User: The target is the crossover junction endodeoxyribonuclease RuvC from Helicobacter acinonychis: MHILGIDPGSRKCGYAIISYASNKLSLITAGFINITTTHLQEQILDLIEALDCLLDRYEVHEVAIEDIFFGYNPKSVIKLAQFRGALSLKILERVGNFSEYTPLQVKKALTGNGKAAKEQVAFMVKRLLHITSEIKPLDISDAIAVAIMHAQRLKLY

The starting binder is a nanobody: QVQLVESGGGLVQTGDSLRLSCAASGRTSAINIMGWFRQAPGKERELVAAISRSGDSTYYADFAKGRFTISRDNAKNMLYLRMSSLKPEDTAVYYCAAAAYNAALSNKEKFSYWGQGTQVTVSS

Structure prediction before any mutation:
């Protein structure tokens, strides 16, 4: 089973594809998408182009997305919801499913501490997947963590 | 979608220099990385050089180090490969490539967009 994890952070979207079978995790690929445009319409199109390219190259059965918690500014919340709506639609069209996890859920699942630093999450990701190289930027390790969170949920069911 | 068109190939002599160009069009804002590949007859396509959008990160294959220089002009949507001290072993079809994502934890660059290629022939 191949799980795509997505961390749709501010200007840099982390992605990771892991294999989960017989209680074993392995990394297939991980990376990031730079979103350098500033207008929502262009940002959506650039993200969707990258997702299509990724899904054309890799087989994906399940998708896990790090949920964004509500913003303090209604205008910024509306923009984020529009961005997430487009992301979700593309995933549903290409894969047919997704699950959402809060940053707190992901951090707690990986480290036992919902307020863990990104470096602690990265350490646990490297240990669980036997990654010896440095993970930079840390948005990549966050995306891997989302995928691992989903794999652990599937194990319980 | 992104379209890539190479130019500047041709027949040259050993020791000559040559500059390849690649024009990108379409949704060029989606491009994260660009690169040059080459494929000699009967061989696998191999990475020559790659460059990030900002130009701050470059990669060169061992055979290209010290002889080839990759550069890009984002205002013109152009990618360049300056090749110097050319050898018969450099004879190949050269391809421009682009990717909409950065595969940081992979042994291979994963490029999605490709040009049709331009022939470079280096005679002895």
């Amino acid at each position: 089973m191949h799980i795509l994890g997505i961390d749709p952070g501010s200007r840099k979207c982390g992605y990771a594809i892991i294999s989960y079978a017989s209680n074993k995790l392995s990394l297939i690929t991980a990376g990031f998408i730079n979103i350098t445009t500033t207008h929502l319409q262009e940002q959506i199109l650039d993200l969707i182009e990258a997702l299509d390219c990724l899904l054309d190259r890799y087989e994906v059965h399940e998708v896990a997305i790090e949920d964004i918690f509500f913003g303090y500014n209604p205008k910024s919340v509306i923009k984020l919801a529009q961005f997430r709506g487009a992301l979700s639609l593309k995933i549903l069209e290409r894969v047919g499913n997704f699950s959402e996890y809060t940053p707190l859920q992901v951090k707690k699942a990986l480290t036992g501490n919902g307020k863990a630093a990104k470096e602690q999450v990265a350490f646990m990701v490297k240990r669980l997947l036997h990654i010896t190289s440095e993970i930079k930027p840390l948005d990549i390790s966050d995306a891997i963590a989302v995928a691992i969170m989903h794999a652990q949920r599937l194990k319980l069911y | 979608q992104v379209q890539l068109v190479e130019s500047g190939g041709g027949l040259v002599q050993t020791g000559d220099s040559l500059r390849l160009s690649c024009a990108a069009s379409g949704r060029t804002s989606a491009i994260n990385i660009m690169g040059w590949f080459r494929q000699a007859p009967g061989k696998e396509r191999e990475l020559v050089a790659a460059i990030s959008r900002s130009g701050d990160s470059t990669y060169y294959a061992d055979f290209a180090k010290g002889r080839f220089t990759i550069s890009r002009d984002n205002a013109k949507n152009m990618l360049y490969l300056r090749m110097s001290s050319l050898k018969p072993e450099d004879t190949a079809v050269y391809y421009c490539a682009a990717a909409a994502y950065n595969a940081a934890l992979s042994n291979k660059e994963k490029f999605s967009y490709w040009g049709q290629g331009t022939q470079v022939t280096v005679s002895s």

Where does it sit?

Model: It covers a target helix bearing Asp46, Glu49, Ala50, Cys53, Leu54 and Arg57, the strand from Ala30 to Asn34, and nearby Tyr15, mainly using its CDR1 and CDR3 loops. Numbering is sequential along each chain, not by an antibody scheme. Every structure and binding outcome here is computed rather than measured.

User: What does S29I/L105V do to the binder?

Model: Ser29 in CDR1 hydrogen-bonds to target Asp46, while Leu105 in CDR3 touches target Leu27, Ala30 and Ile135. The variant ranks far below the start and cannot be placed reliably. Losing a hydroxyl or shortening a hydrophobic side chain could each be responsible.

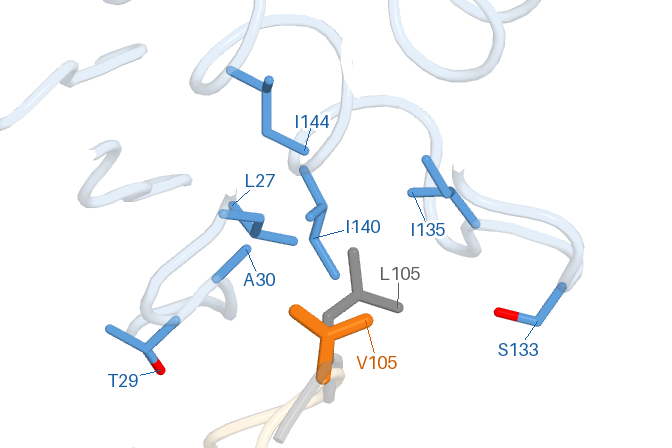
L105V near target Leu27, Ala30 and Ile135, with the old side chain gray, the new one orange and target residues blue. These views use one predicted model apiece and draw its polar contacts as dashes; the description keeps to bonds found in a majority of the models.

User: And S29L/A30M?

Model: Beside Ser29 and its bond to target Asp46, binder Ala30 lies against target Asp46 and Glu49. Predicted affinity falls steeply. No dependable pose emerges, but two larger nonpolar groups plausibly suit this acidic patch poorly.

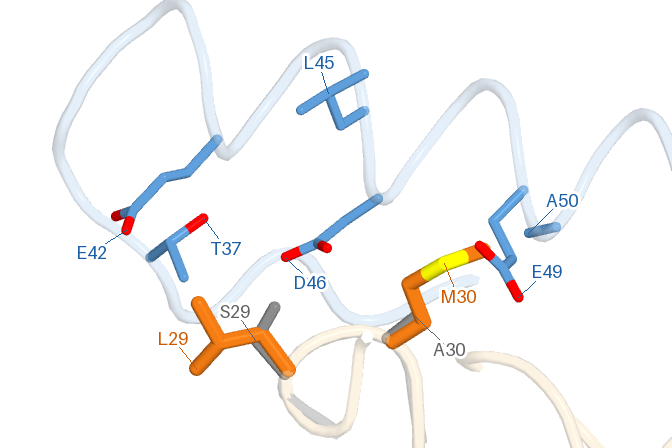
S29L/A30M laid onto the earlier pose, near target Asp46 and Glu49.

User: What about R27L/A104F?

Model: Arg27 in CDR1 touches target Leu45 and forms a salt bridge with Asp46; Ala104 in CDR3 pairs backbones with target Ala30. This ranks far lower than the start. With no trustworthy pose, lost charge and added bulk remain only possible causes.

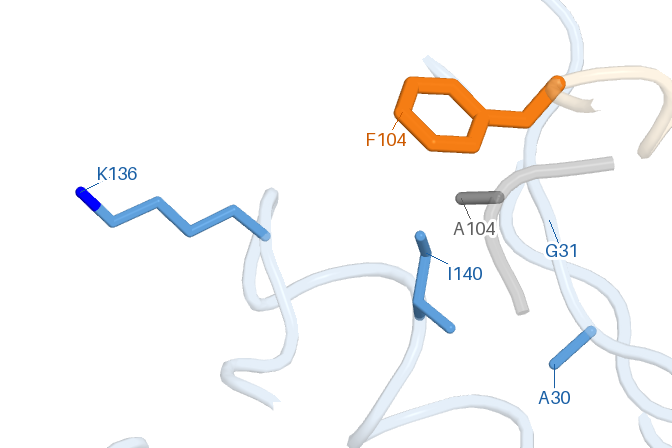
A104F laid onto the earlier pose, near target Ala30, Gly31 and Ile140.

User: How does A100V fare?

Model: Ala100 in CDR3 rests on target Ala50. Predicted affinity rises, making this the current lead. Valine reaches target Cys53 too, probably filling space against the helix, although binder Asn32 loses its hold on target Asn34.

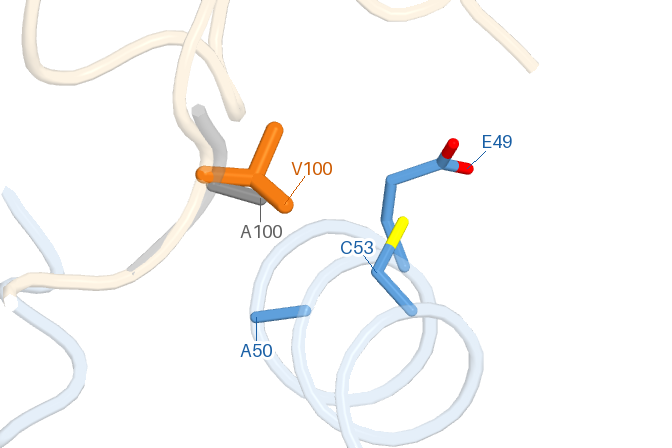
A100V beside target Glu49, Ala50 and Cys53.

User: What happens with N32Q/N102Y/K110A?

Model: Asn32 in CDR1 now only grazes target Asn34. In CDR3, Asn102 touches and pairs backbones with target Phe32, and Lys110 brushes target Arg57. The variant ranks higher and becomes the current lead. Gln32 hydrogen-bonds to target Asn34 and touches Ile33, Tyr102 keeps the pairing and adds a backbone bond to target Tyr15, and Ala110 makes no lasting contact. Longer reach at 32 and less charge repulsion at 110 may help, but their effects are not separated.

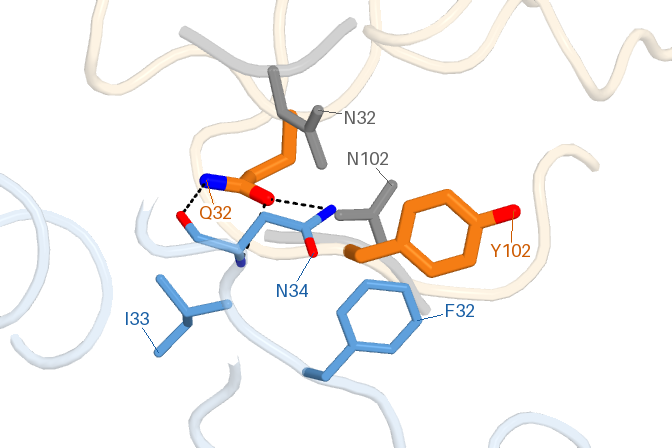
N32Q and N102Y along target Phe32, Ile33 and Asn34.

User: And the reversions V100A/Y102N?

Model: Val100 touches target Glu49, Ala50 and Cys53, and Tyr102 lies on target Phe32. Predicted affinity rises, so the current lead is now the start plus N32Q/K110A. Ala100 keeps the same partners, while Asn102 adds a side-chain hydrogen bond to the backbone of target Phe32. That bond may outweigh any cost of shrinking position 100.

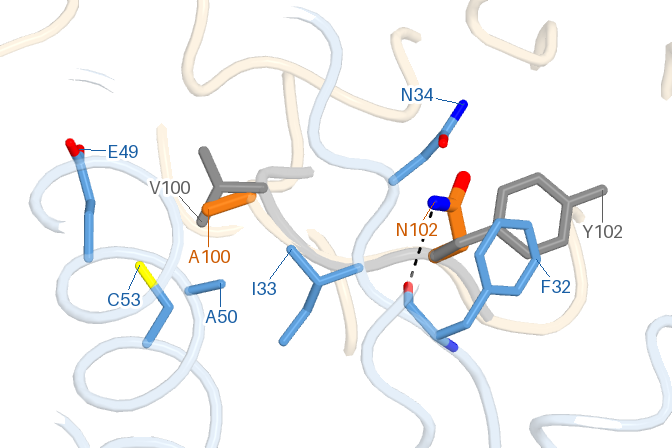
V100A/Y102N near target Phe32, Ala50 and Cys53.

User: What does Q32N do?

Model: Gln32 lies against target Asn34 and bonds to its backbone. The variant ranks lower. Asn32 bonds to that residue's side chain instead, and binder Asn102 loses its side-chain bond to target Phe32. Asparagine can reach the backbone, as it does in the starting design, but the longer glutamine probably does so more easily.

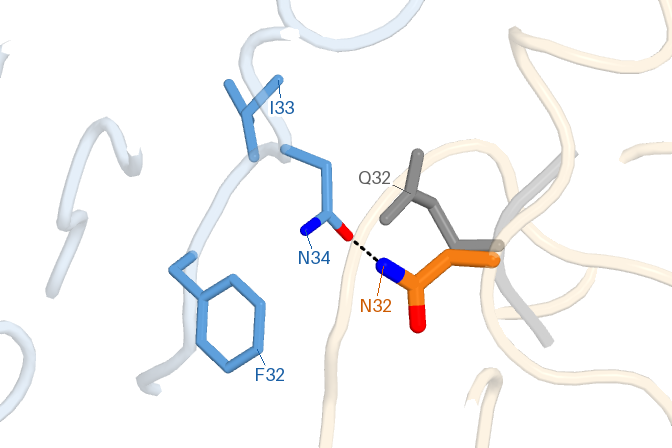
Q32N beside target Phe32, Ile33 and Asn34.

User: How about Y101Q?

Model: Tyr101 in CDR3 nestles among target Tyr15, Cys53 and Leu54. Predicted affinity falls sharply. Glutamine retains only Tyr15, and binder Arg53 and Ala100 also lose contacts. This largely hydrophobic hollow between helix and sheet seems to need a ring more than a flexible polar chain.

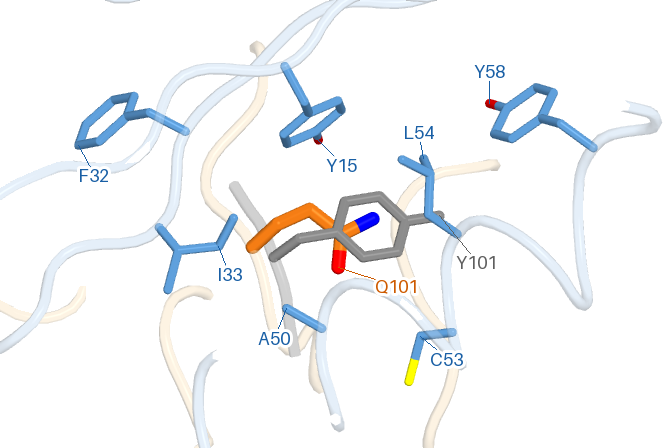
Y101Q among target Tyr15, Cys53 and Leu54.

User: And Y101V/N102F?

Model: Tyr101 occupies that hollow, while Asn102 bonds to target Phe32 and Tyr15. The pair ranks far below the current lead. Val101 touches target Tyr15, Ala50 and Leu54 but misses Cys53. Phe102 keeps the backbone pairing and loses the other hydrogen bonds. An underfilled hollow and the missing amide may both contribute.

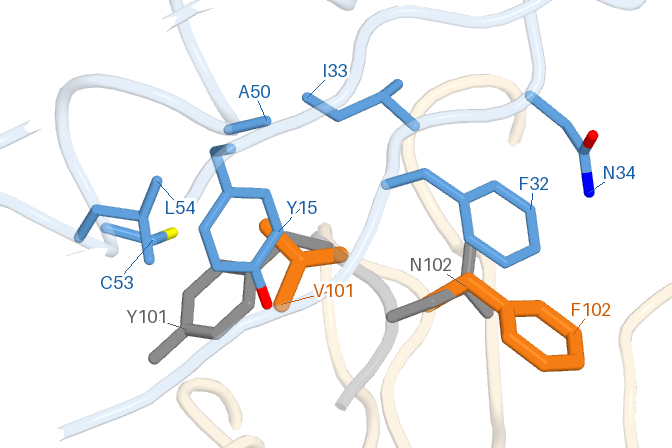
Y101V/N102F near target Tyr15, Phe32, Cys53 and Leu54.

User: What comes of R53W/A100V?

Model: Arg53 in CDR2 touches and hydrogen-bonds to target Thr36; Ala100 meets target Glu49, Ala50 and Cys53. This ranks higher, and both replacements enter the current lead. Trp53 has no persistent target partner, Val100 keeps alanine's, and binder Gln32 and Tyr101 gain contact with target Ile33. Valine's earlier gain on its own suggests snugger packing, but tryptophan's share is unknown.

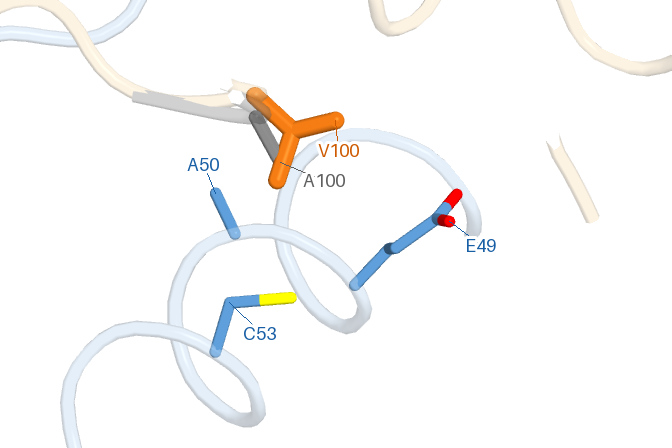
A100V against target Glu49, Ala50 and Cys53.

User: What about R27N/E109L?

Model: Arg27 touches target Leu45 and forms salt bridges with Asp46 and Glu49, while Glu109 in CDR3 forms one with target Arg57. There is a large fall in predicted affinity. The binder shifts, leaving Asn27 without a stable partner and Leu109 against target Ala109. Removing charge pairs at both ends of this helical stretch probably unseats it.

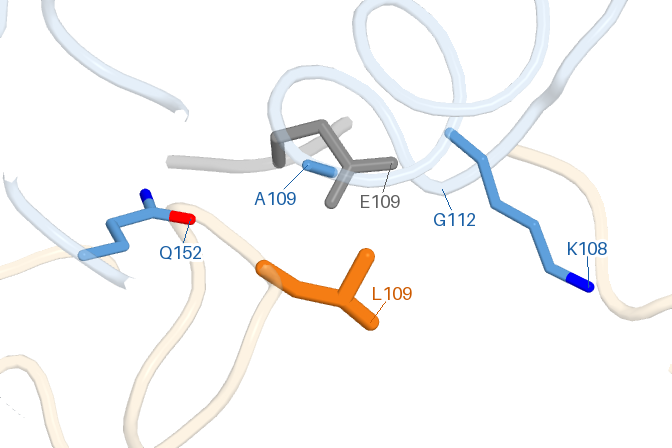
E109L near target Lys108 and Ala109, with the old binder laid onto the new pose.

User: And R27Y/E109M/Y113H?

Model: Arg27 and Glu109 make those salt bridges, and Tyr113 in CDR3 touches and hydrogen-bonds to target Glu49. The variant ranks far lower. Tyr27 keeps target Leu45 and hydrogen-bonds to Asp46. Met109 keeps a backbone bond to target Arg57 and touches Tyr58, while His113 retains only the hydrogen bond. Neutral contacts appear to be poor substitutes for the charge pairs, though no one replacement can be blamed.

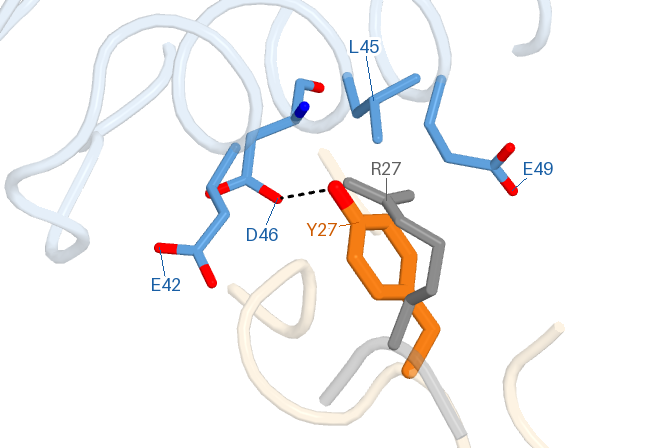
R27Y beside target Leu45, Asp46 and Glu49.

User: How does S29Y do?

Model: Ser29 hydrogen-bonds to target Asp46. Predicted affinity falls. Tyrosine gives up that bond and leans on target Thr37, presumably because its hydroxyl sits too far out to stand in for serine's.

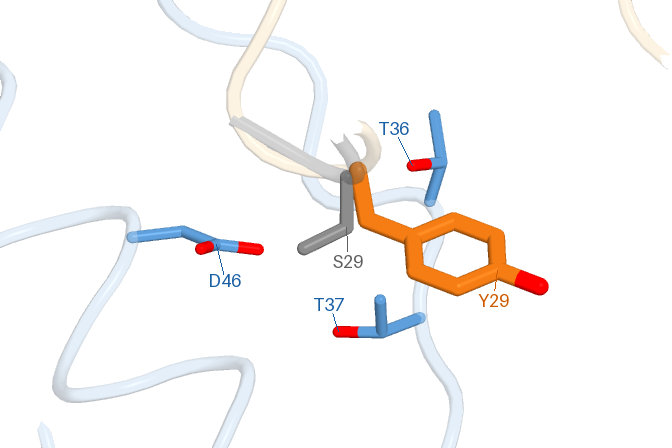
S29Y near target Thr36, Thr37 and Asp46.

User: What about N102Y alone?

Model: Asn102 holds the backbone of target Phe32 through both its own backbone and its side chain. This ranks lower than the current lead. Tyrosine preserves the backbone bonds but loses the side-chain one, and binder Tyr101 parts from target Ile33. The amide thus seems useful, and the earlier gain with N32Q/N102Y/K110A probably comes despite the tyrosine.

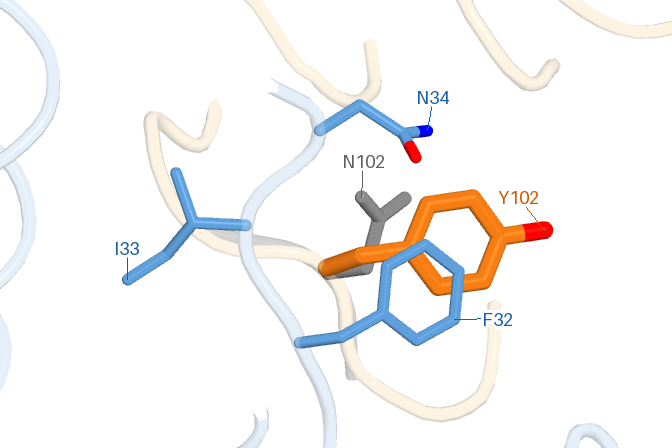
N102Y along target Phe32, Ile33 and Asn34.

User: And N102M/A103P?

Model: Asn102 bonds to target Phe32 and Tyr15, while its neighbour Ala103 only skims target Tyr15 and Ala30. Predicted affinity falls. Met102 still touches and pairs backbones with Phe32 but loses the other bonds, and Pro103 stays marginal. Binder Glu109 also loses its salt bridge. The absent amide again offers an explanation, although proline may also constrain the loop.

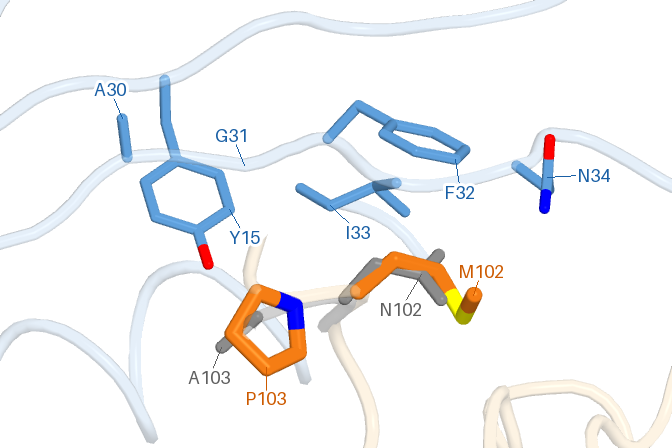
N102M/A103P near target Tyr15, Ala30, Gly31 and Phe32.

User: What happens with S29G/Y101W?

Model: Ser29 bonds to target Asp46, and Tyr101 contacts target Tyr15, Ile33, Cys53 and Leu54. The combination ranks lower. Glycine loses the bond, and tryptophan keeps only Tyr15. The larger ring may fit the hollow poorly, but its effect is entangled with the loss of serine's hydroxyl.

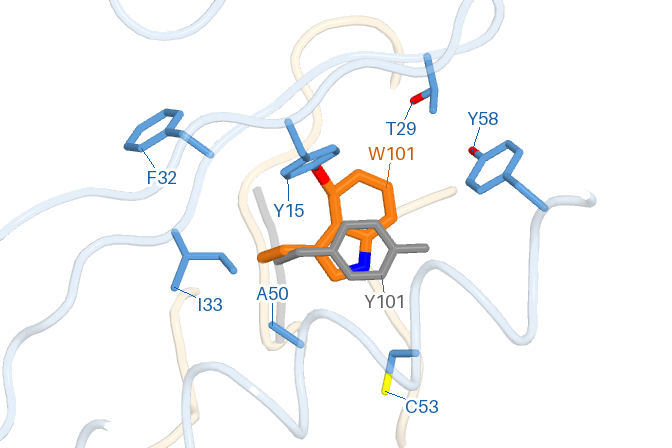
Y101W near target Tyr15, Ile33 and Cys53.

User: How about S54G/Y101L/N107E?

Model: Ser54 in CDR2 hydrogen-bonds to target Asn34, Tyr101 fills the hollow, and Asn107 in CDR3 hydrogen-bonds to target Tyr58. Predicted affinity falls. Gly54 and Glu107 have no consistent partners, while Leu101 touches target Tyr15, Ile33, Ala50 and Leu54 but not Cys53. Leucine preserves much of the packing, so the lost hydrogen bonds may account for part of the decline.

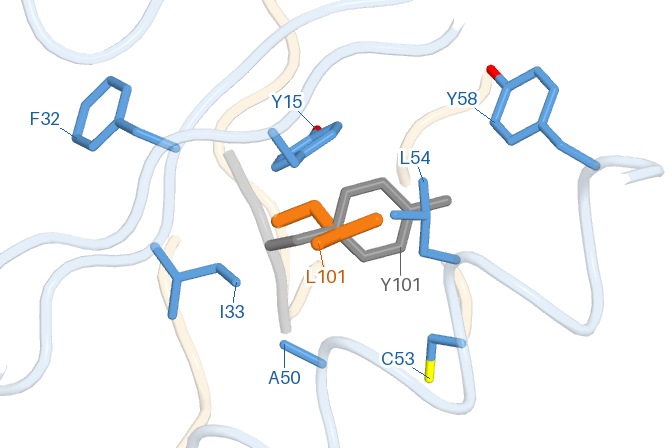
Y101L among target Tyr15, Ile33, Ala50 and Leu54.

User: Which design is best overall?

Model: The current lead, carrying N32Q/R53W/A100V/K110A, ranks far higher than the start and has a confidently predicted interface: QVQLVESGGGLVQTGDSLRLSCAASGRTSAIQIMGWFRQAPGKERELVAAISWSGDSTYYADFAKGRFTISRDNAKNMLYLRMSSLKPEDTAVYYCAAAVYNAALSNKEAFSYWGQGTQVTVSS

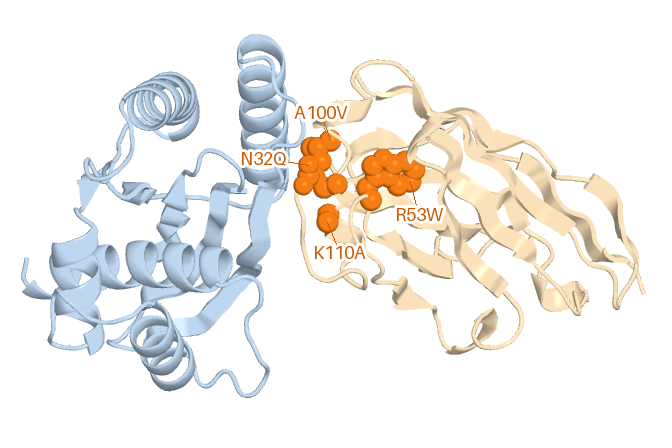
The whole final complex, with the target pale blue, the binder pale orange and side chains that differ from the start as orange spheres.

User: What does this target want from a binder?

Model: The predictions favor a hydrophobic centre, with binder Tyr101 between target Tyr15, Ile33, Cys53 and Leu54, and binder Val100 against the helix. Alongside it, they favor amides that bond to the target strand's backbone: binder Asn102 to Phe32 and binder Gln32 to Asn34. A small hydroxyl at binder position 29 suits target Asp46. Single replacements support each of these choices.

They also favor complementary charges, with binder Arg27 facing target Asp46 and Glu49, and binder Glu109 facing target Arg57. That evidence comes from combined replacements, as does the case for keeping the hydrogen bonds of binder Ser54, Asn107 and Tyr113. The binder's Trp53 and Ala110 are carried along without a separately demonstrated benefit.

On these predictions, a binder should avoid bulk at 29, a shorter amide at 32, exchanging the tyrosine at 101 or the asparagine at 102, and neutralizing 27 and 109 together.